The starting design was a nanobody (VHH) of 121 residues, modelled with its CDR3 loop and the neighbouring framework lying against a 3CxxC-type domain-containing protein from the Colletotrichum acutatum species complex. All structures and binding effects described here were computed rather than measured.

Target sequence: MAKRNSFNRSTGKKTSFTFPLLHAKVANAVNDHVIVVWVSIKTTQEPNNTHPTSVVGKFTCDNDACPNKTWTSGNVALQIQGYPGGGYNAVVYNQQCRVCKRLGIFSLNEDTYVDRIAYRLKKWAGVAMERPVYEKKGTPPHKKELCEGCKKGRCRAGFGDLNLY

Starting nanobody: QVQLQESGGGLVQPGGSLRLSCAASGFTFGDYPMSWVRQAPGEGREWVSTITSSGGTTYYADSVEGRFTIARDNVKNTLYLLMDSLKSDDTAVYYCARTRERGGLWAVLYWGQGTQVTVSS

Structure prediction before any mutation:
């Protein structure tokens, strides 16, 4: 039986997500500098590198009566893992609605996902890069109790702007 | 000057076999891991296989494992890719690459020129 990475025992909603179909875009973004391979999160190999960071995304509460129907977060937890043999994977963690406490329906900002992963993979491989310019957005503070990544110790929301890459 | 020159591509029918070669010069071939990477028309580059500098460990993409074999001859400074049971999805330009392991990844130091493999019925 294949191990599942994010099953929620109570609702069937995922506590985390993977986007293996975005691998082609990540590979294009690292292009001529690094050979990269997607590794299933079900791997039995031990990671040899890890990096928690964040992406942008939009969440929708699935409670039709919710007064806080949708929210955008610039601090969606993203865990990037590297593996022997040139592999990587990445896990994006869900958030709960601040009113209903239900897990959100997630819509990823794919550009931030690709950019953050490609940057990290190139940095791990020692590729010369310009430091990214990051503009701090006026979003609400990260609420650790609502973040599934923080519950698993895989969130760096408190480490400042450098940890957004 | 570093040179990597692939050869052995061509047209084959599905189920056929090819052997690609990559002749290396201008560096100490046995000091570097080497990789095969392919690119189909209109697509990004897809990693195929990597072999360690000594040849002691090989890695394969899931799409080719069991059908392709990577090998190297450190006396002749040549990298090989033996391709069996070819499918139309294997149609691509195949590149060899000189790499170095850094941070658990293979940073590419130099790309070859490429050789075309076409699998069609």
């Amino acid at each position: 039986m294949a191990k599942r990475n994010s099953f929620n025992r109570s609702t069937g909603k995922k506590t985390s997500f993977t986007f293996p179909l975005l691998h082609a875009k990540v590979a294009n973004a690292v292009n001529d500098h690094v050979i990269v391979v997607w590794v299933s999160i079900k791997t039995t190999q031990e990671p040899n590198n890890t990096h928690p960071t964040s992406v942008v995304g939009k969440f929708t509460c699935d409670n039709d009566a919710c007064p806080n129907k949708t929210w955008t977060s610039g601090n969606v937890a993203l865990q990037i893992q590297g593996y022997p043999g040139g592999g990587y994977n990445a896990v994006v963690y869900n958030q709960q609605c601040r009113v209903c406490k239900r897990l959100g329906i997630f819509s990823l900002n794919e550009d931030t996902y690709v950019d953050r992963i490609a940057y990290r993979l190139k940095k791990w491989a020692g590729v010369a890069m310009e430091r990214p310019v990051y503009e701090k957005k006026g979003t609400p503070p990260h609420k650790k109790e609502l973040c599934e990544g923080c519950k698993k110790g895989r969130c760096r929301a408190g480490f400042g702007d450098l940890n957004l890459y | 000057q570093v040179q990597l020159q692939e050869s052995g591509g061509g047209l084959v029918q599905p189920g056929g076999s090819l052997r690609l070669s990559c002749a290396a010069s201008g560096f100490t071939f046995g000091d570097y891991p080497m990789s095969w990477v392919r690119q189909a028309p209109g697509e990004g580059r897809e990693w195929v296989s990597t072999i360690t500098s000594s040849g002691g460990t090989t890695y394969y993409a899931d799409s080719v494992e069991g059908r392709f074999t990577i090998a190297r001859d450190n006396v002749k400074n040549t990298l090989y890719l033996l391709m069996d049971s070819l499918k139309s999805d294997d149609t691509a330009v195949y590149y060899c690459a000189r790499t170095r392991e850094r941070g658990g990844l293979w940073a590419v130091l130099y790309w070859g020129q490429g050789t075309q493999v076409t699998v069609s019925s």

Residues are numbered sequentially along each chain, not by an antibody scheme. In CDR3, Gly104, Trp106 and Val108 made backbone-to-backbone hydrogen bonds with target Gly86, Ile35 and His33, respectively, while the binder's Leu105 sat in a largely nonpolar pocket. From the framework, Val37 and Trp47 rested on target Ile35, and Arg45 formed a salt bridge with target Asp32. This design was the first template, the running best from which each mutant was made and against which it was judged.

The first mutant combined Y59G and G104T, and my guess from the modelling is that they greatly weakened binding. Binder Tyr59, in CDR2, had rested on target Gly85, close to the backbone bond with Gly86. The mutant could not be placed reliably, and the effects of losing the ring and enlarging the glycine could not be separated.

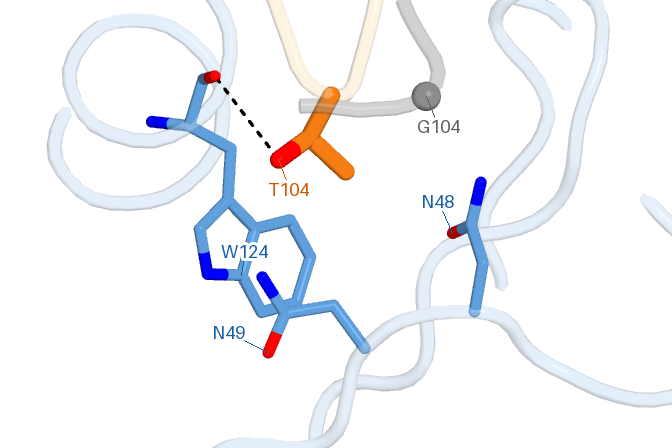
G104T is shown with the old residue in gray, the new side chain in orange, and target Asn48, Asn49 and Trp124 in blue. These views use one predicted model apiece and draw its polar contacts as dashes; the text counts only contacts that most of the models share.

It would seem that G104I alone left predicted affinity far lower. The template's bond to target Gly86 gave way to an uncertain pose. Glycine permits close backbone approaches and unusual turns, which a branched side chain probably obstructed.

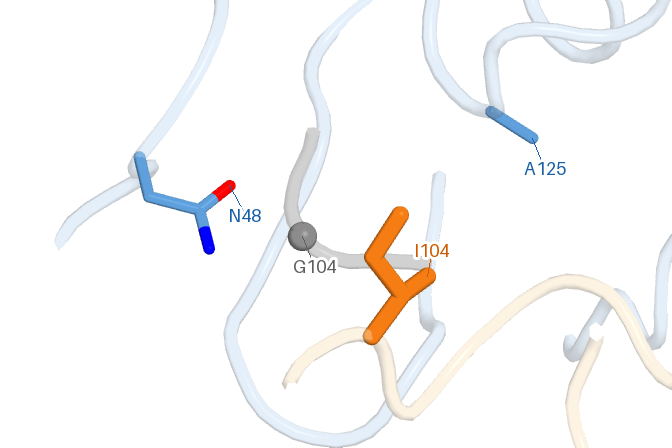
G104I is laid onto the template's pose, with target Asn48 and Ala125.

The G104D and W106F mutations together severely compromised predicted affinity. Both positions had bonded to the target's backbone, and no dependable arrangement emerged afterwards. Aspartate may have brought charge into a tight space, but this mutant isolated neither change.

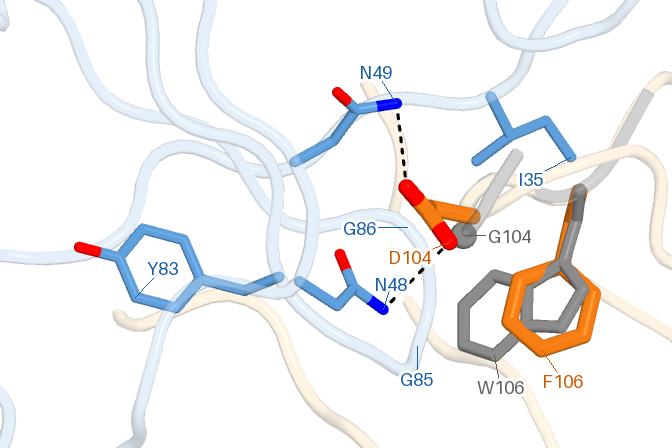
G104D and W106F appear with target Ile35, Asn48, Asn49, Tyr83, Gly85 and Gly86.

With R102M and G104Q, the binder's modelled hold loosened greatly. Its Arg102 had lain against target Ala125, but the new contacts were too uncertain to read. Even a flexible, neutral side chain at 104 may have been too much, although methionine could have contributed.

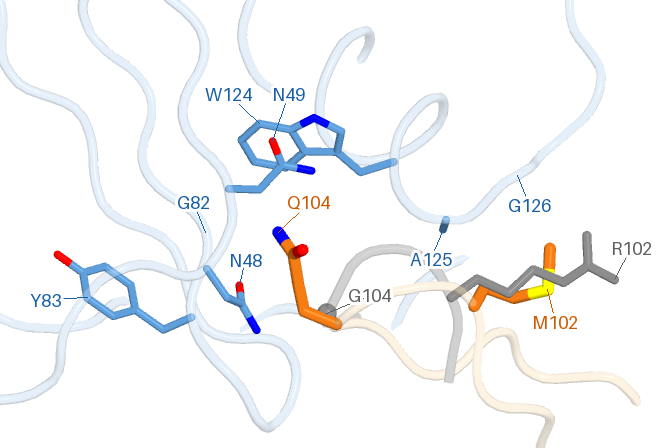
R102M and G104Q are shown with target residues including Asn48, Asn49, Trp124 and Ala125.

My reading of the prediction is that G104F sharply weakened binding. No trustworthy pose remained once a ring replaced the glycine paired with target Gly86. As with isoleucine, the loop apparently could not accommodate added bulk.

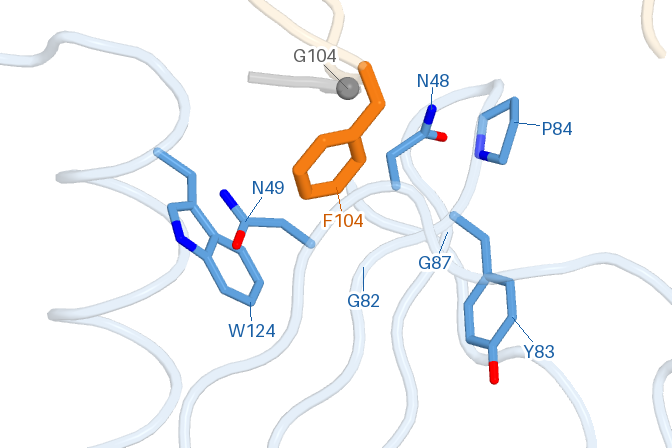
G104F appears with target residues including Asn48, Asn49, Tyr83 and Trp124.

A107W appeared to leave computed affinity much lower. Ala107 of CDR3 had only grazed target His33, Val34 and Ala125, and the mutant found no convincing placement. Lying between residues bonded to the target's backbone, this position perhaps had less room than its light contacts suggested.

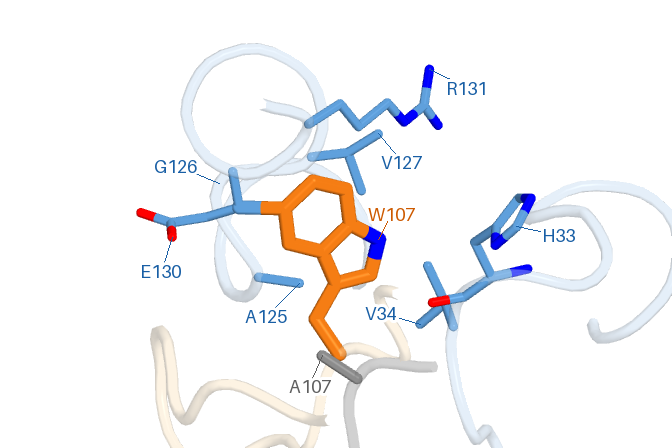
A107W is shown with target residues including His33, Val34, Ala125 and Val127.

The G103V mutation was predicted to compromise affinity heavily. The backbone of binder Gly103 had hydrogen-bonded to target Asn49, whereas with valine the complex was poorly defined. This part of CDR3 plausibly needed glycine's conformational freedom too.

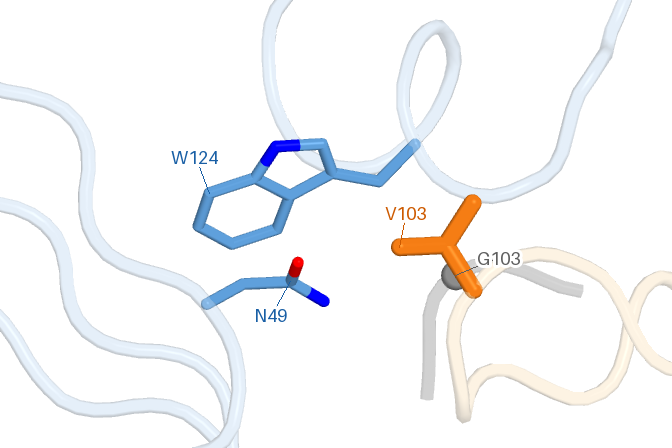
G103V appears with target Asn49 and Trp124.

With R102K, the predicted hold was essentially unchanged. Lysine preserved the positive charge and the contact with target Ala125, and also reached Gly126. The added contact brought no evident benefit, so the template kept arginine.

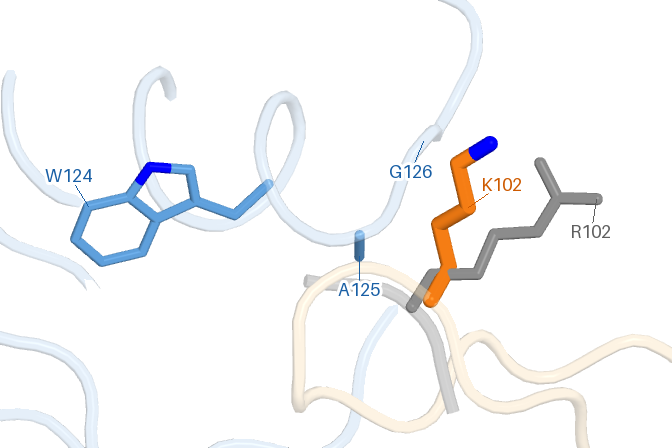
R102K is shown with target Trp124, Ala125 and Gly126.

I take the model to mean that A107E greatly weakened binding. Alanine's light touch on target His33, Val34 and Ala125 was replaced by no reliable pose. Since glutamate and tryptophan fared alike, size was a likelier common cause than charge.

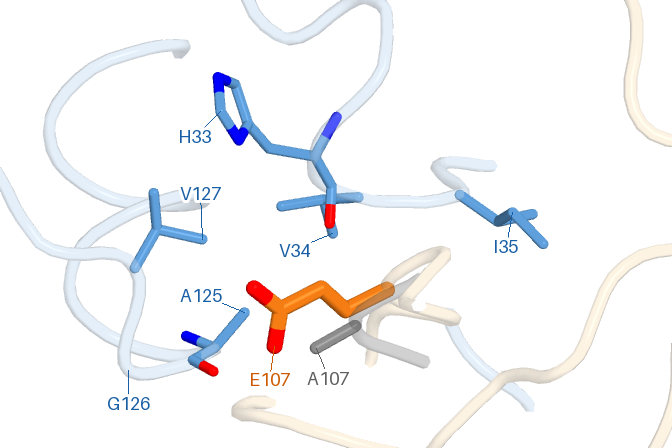
A107E is laid onto the template's pose, with target His33 to Ile35 and Ala125 to Val127.

It would seem that W106F on its own left predicted affinity higher, and this mutant became the template. Tryptophan had covered target Ile35, Gly85 and Gly86; phenylalanine kept the backbone bond to Ile35 and leaned on Gly85. The smaller ring may have fitted this glycine-rich surface more easily. The result also pointed to G104D as the liability in the earlier pairing.

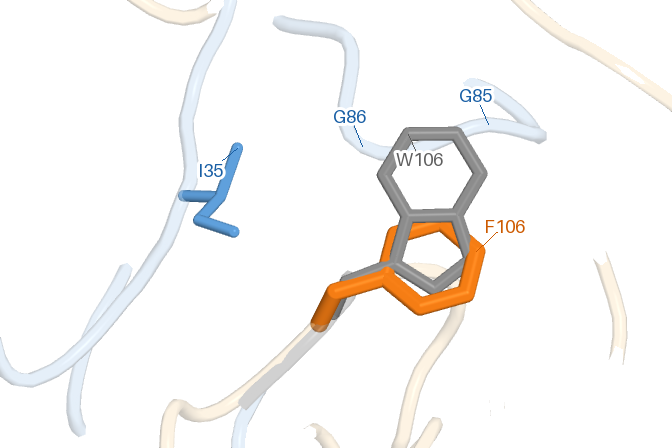
W106F appears with target Ile35, Gly85 and Gly86.

The L105F mutation boosted predicted affinity and was carried forward. Leucine had sat among target Val34, Gly86, Leu121, Trp124 and Ala125. Phenylalanine retained these neighbours and added Val36, Gly82 and Gly87, while binder Gly104 gained a backbone bond to target Gly85. The larger, flat side chain probably filled the pocket more completely and helped seat the loop.

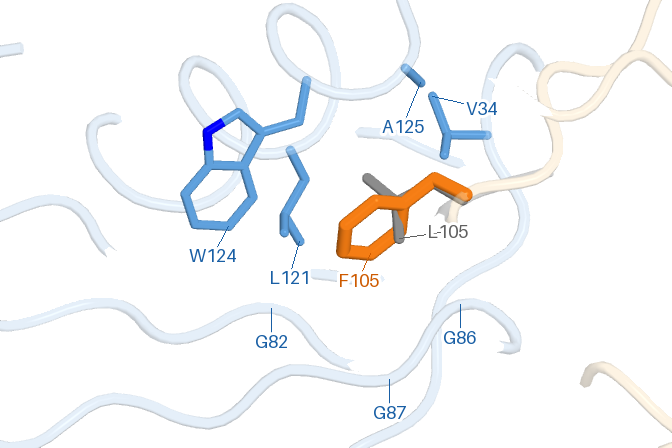
L105F is shown with target Val34, Gly82, Gly86, Gly87, Leu121, Trp124 and Ala125.

With F105Y, the computed hold loosened sharply. Tyrosine stayed in the pocket and hydrogen-bonded to the backbone of target Gly87, but lost touch with Val36 and Gly82. The new bond presumably did not repay the cost of stripping water from a hydroxyl and making room for it.

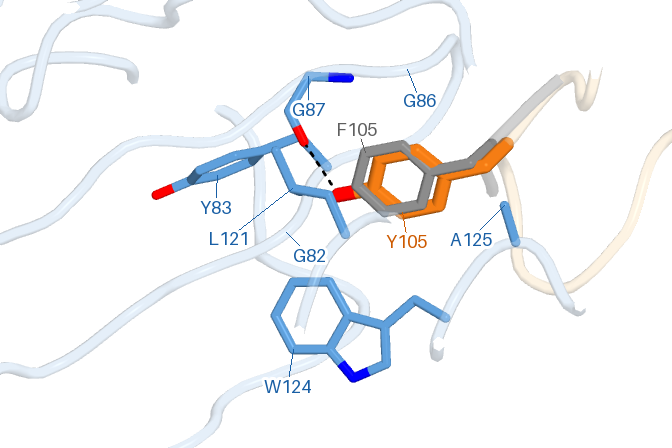
F105Y appears with target residues including Gly82, Gly87, Leu121 and Trp124.

My guess from the computed result is that R100G weakened binding greatly. Neither arginine nor glycine at this CDR3 position touched the target consistently, so the contacts did not explain the loss. An effect on the loop's own shape was one possibility.

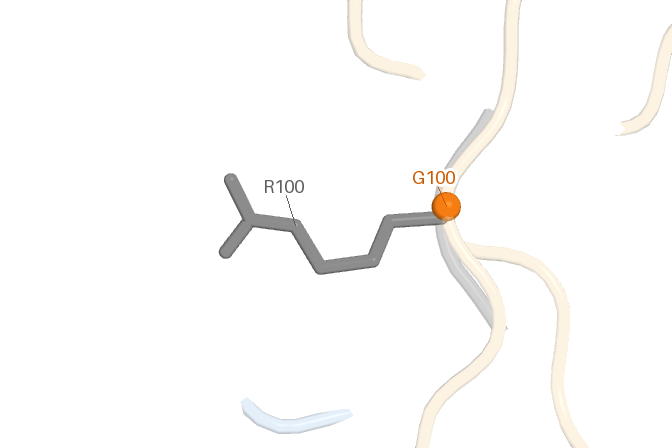
R100G is shown with no target residue close enough to be drawn.

F106L seemed to leave modelled affinity far lower. Phenylalanine had rested on target Gly85 and bonded through its backbone to Ile35, but the leucine mutant had no well-defined pose. Both aromatic residues had supported one, suggesting that a flat ring mattered beyond hydrophobicity alone.

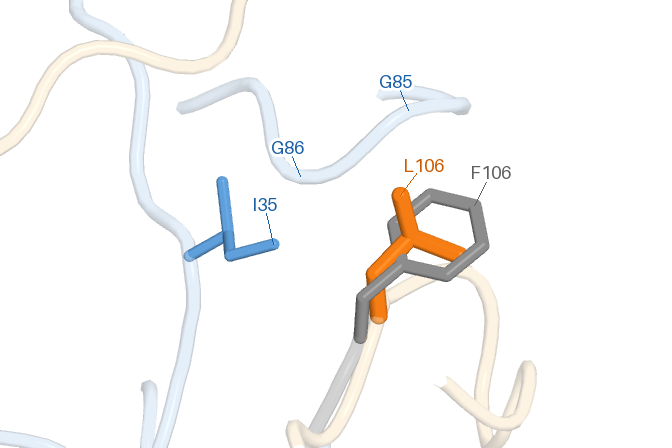
F106L appears with target Ile35, Gly85 and Gly86.

The R102P and G104T mutations together badly compromised expected affinity. In the template, these positions supplied the contact with target Ala125 and the backbone bonds to Gly85 and Gly86; in the mutant, their placement was unreliable. Proline may have constrained the loop, though every other mutant lacking binder Gly104 had also fared poorly.

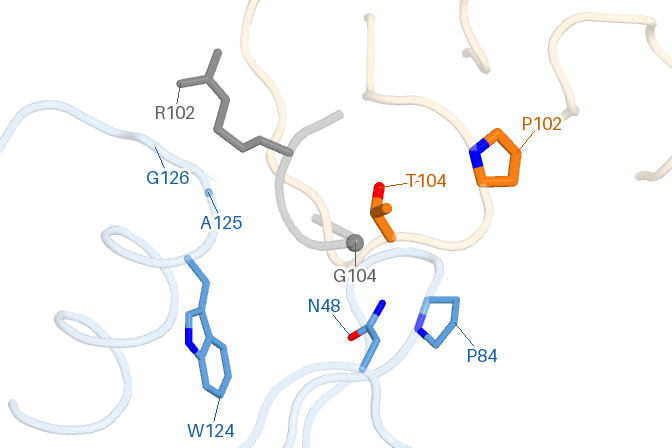
R102P and G104T are shown with target Asn48, Pro84, Trp124, Ala125 and Gly126.

With T99L and R102N, the predicted hold tightened, and both changes entered the template. At the base of CDR3, leucine settled against target Ile35, which threonine had only brushed. Asparagine kept the contact with target Ala125 and added a hydrogen bond to the backbone of Trp124. Elsewhere, binder Tyr59 reached target Pro84, binder Arg100 bonded to the backbone of target Gly126, and the backbone of binder Gly103 bonded to target Asn48. Binder Phe105, however, lost target Val34, Val36 and Gly87. Better nonpolar packing and new polar bonds could both have helped, and neither change could be credited alone.

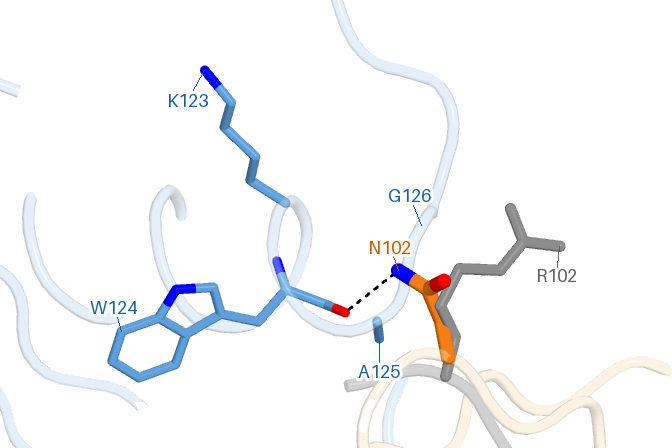
R102N appears with target Lys123, Trp124, Ala125 and Gly126.

My reading is that L99I greatly weakened predicted binding. Isoleucine only skimmed target Ile35, and binder Tyr59 lost target Pro84 and Gly85. Contacts gained elsewhere, including binder Val37 against target Ile35, did not compensate. Isoleucine, like threonine, branches next to the backbone, a shape that may have reached the target less well than leucine's.

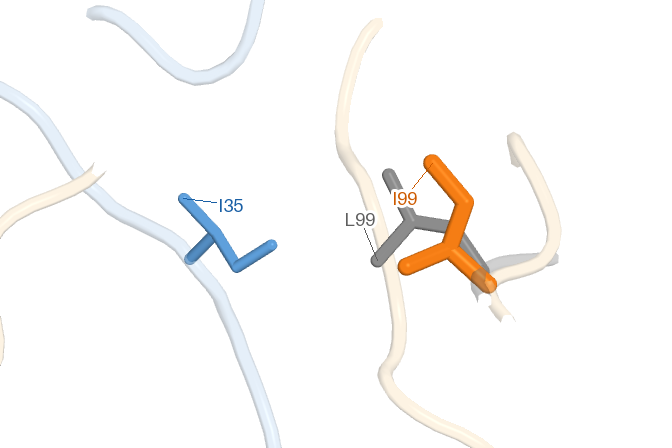
L99I is shown with target Ile35.

It would seem that L99N left computed affinity far lower. Asparagine made no lasting contact with the target, binder Tyr59 lost target Pro84, and binder Arg100 lost its bond to target Gly126. Although shaped much like leucine, the polar amide was probably a poor partner for the hydrocarbon side chain of target Ile35.

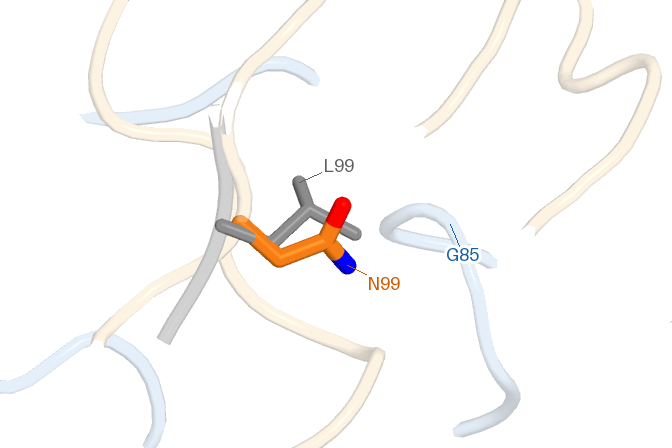
L99N appears with target Gly85, with the template binder laid onto the new pose.

The best design overall carried T99L, R102N, L105F and W106F. It was predicted to bind far better than the starting nanobody, and its interface was modelled with confidence.

Final nanobody: QVQLQESGGGLVQPGGSLRLSCAASGFTFGDYPMSWVRQAPGEGREWVSTITSSGGTTYYADSVEGRFTIARDNVKNTLYLLMDSLKSDDTAVYYCARLRENGGFFAVLYWGQGTQVTVSS

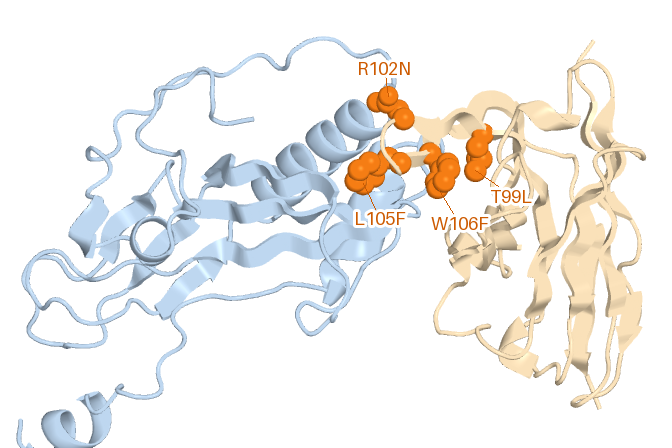
The whole final complex is shown with the target in pale blue, the binder in pale orange, and the side chains that differ from the start as orange spheres.

The predictions favored a binder whose CDR3 backbone paired with target His33, Ile35, Gly85 and Gly86, supported by closely fitting nonpolar side chains. Phenylalanine was preferred at binder position 105, in the pocket by target Trp124 and Ala125, and at binder position 106, over target Gly85. Leucine at 99 joined the binder's Trp47 and Val108 around target Ile35. Asparagine at 102 offered a bond to the target's backbone, though its separate benefit was not established. Around this core, binder Tyr59 met target Pro84 and Gly85, and framework Arg45 and Trp111 met target Asp32.

The predictions also favored keeping the binder's Gly103, Gly104 and Ala107 small, and retaining Arg100. They disfavored a hydroxyl on the ring at 105, leucine in place of the ring at 106, and a polar or beta-branched side chain at 99. On this surface, a side chain's fit appeared to matter more than simply adding bulk or a hydrogen bond.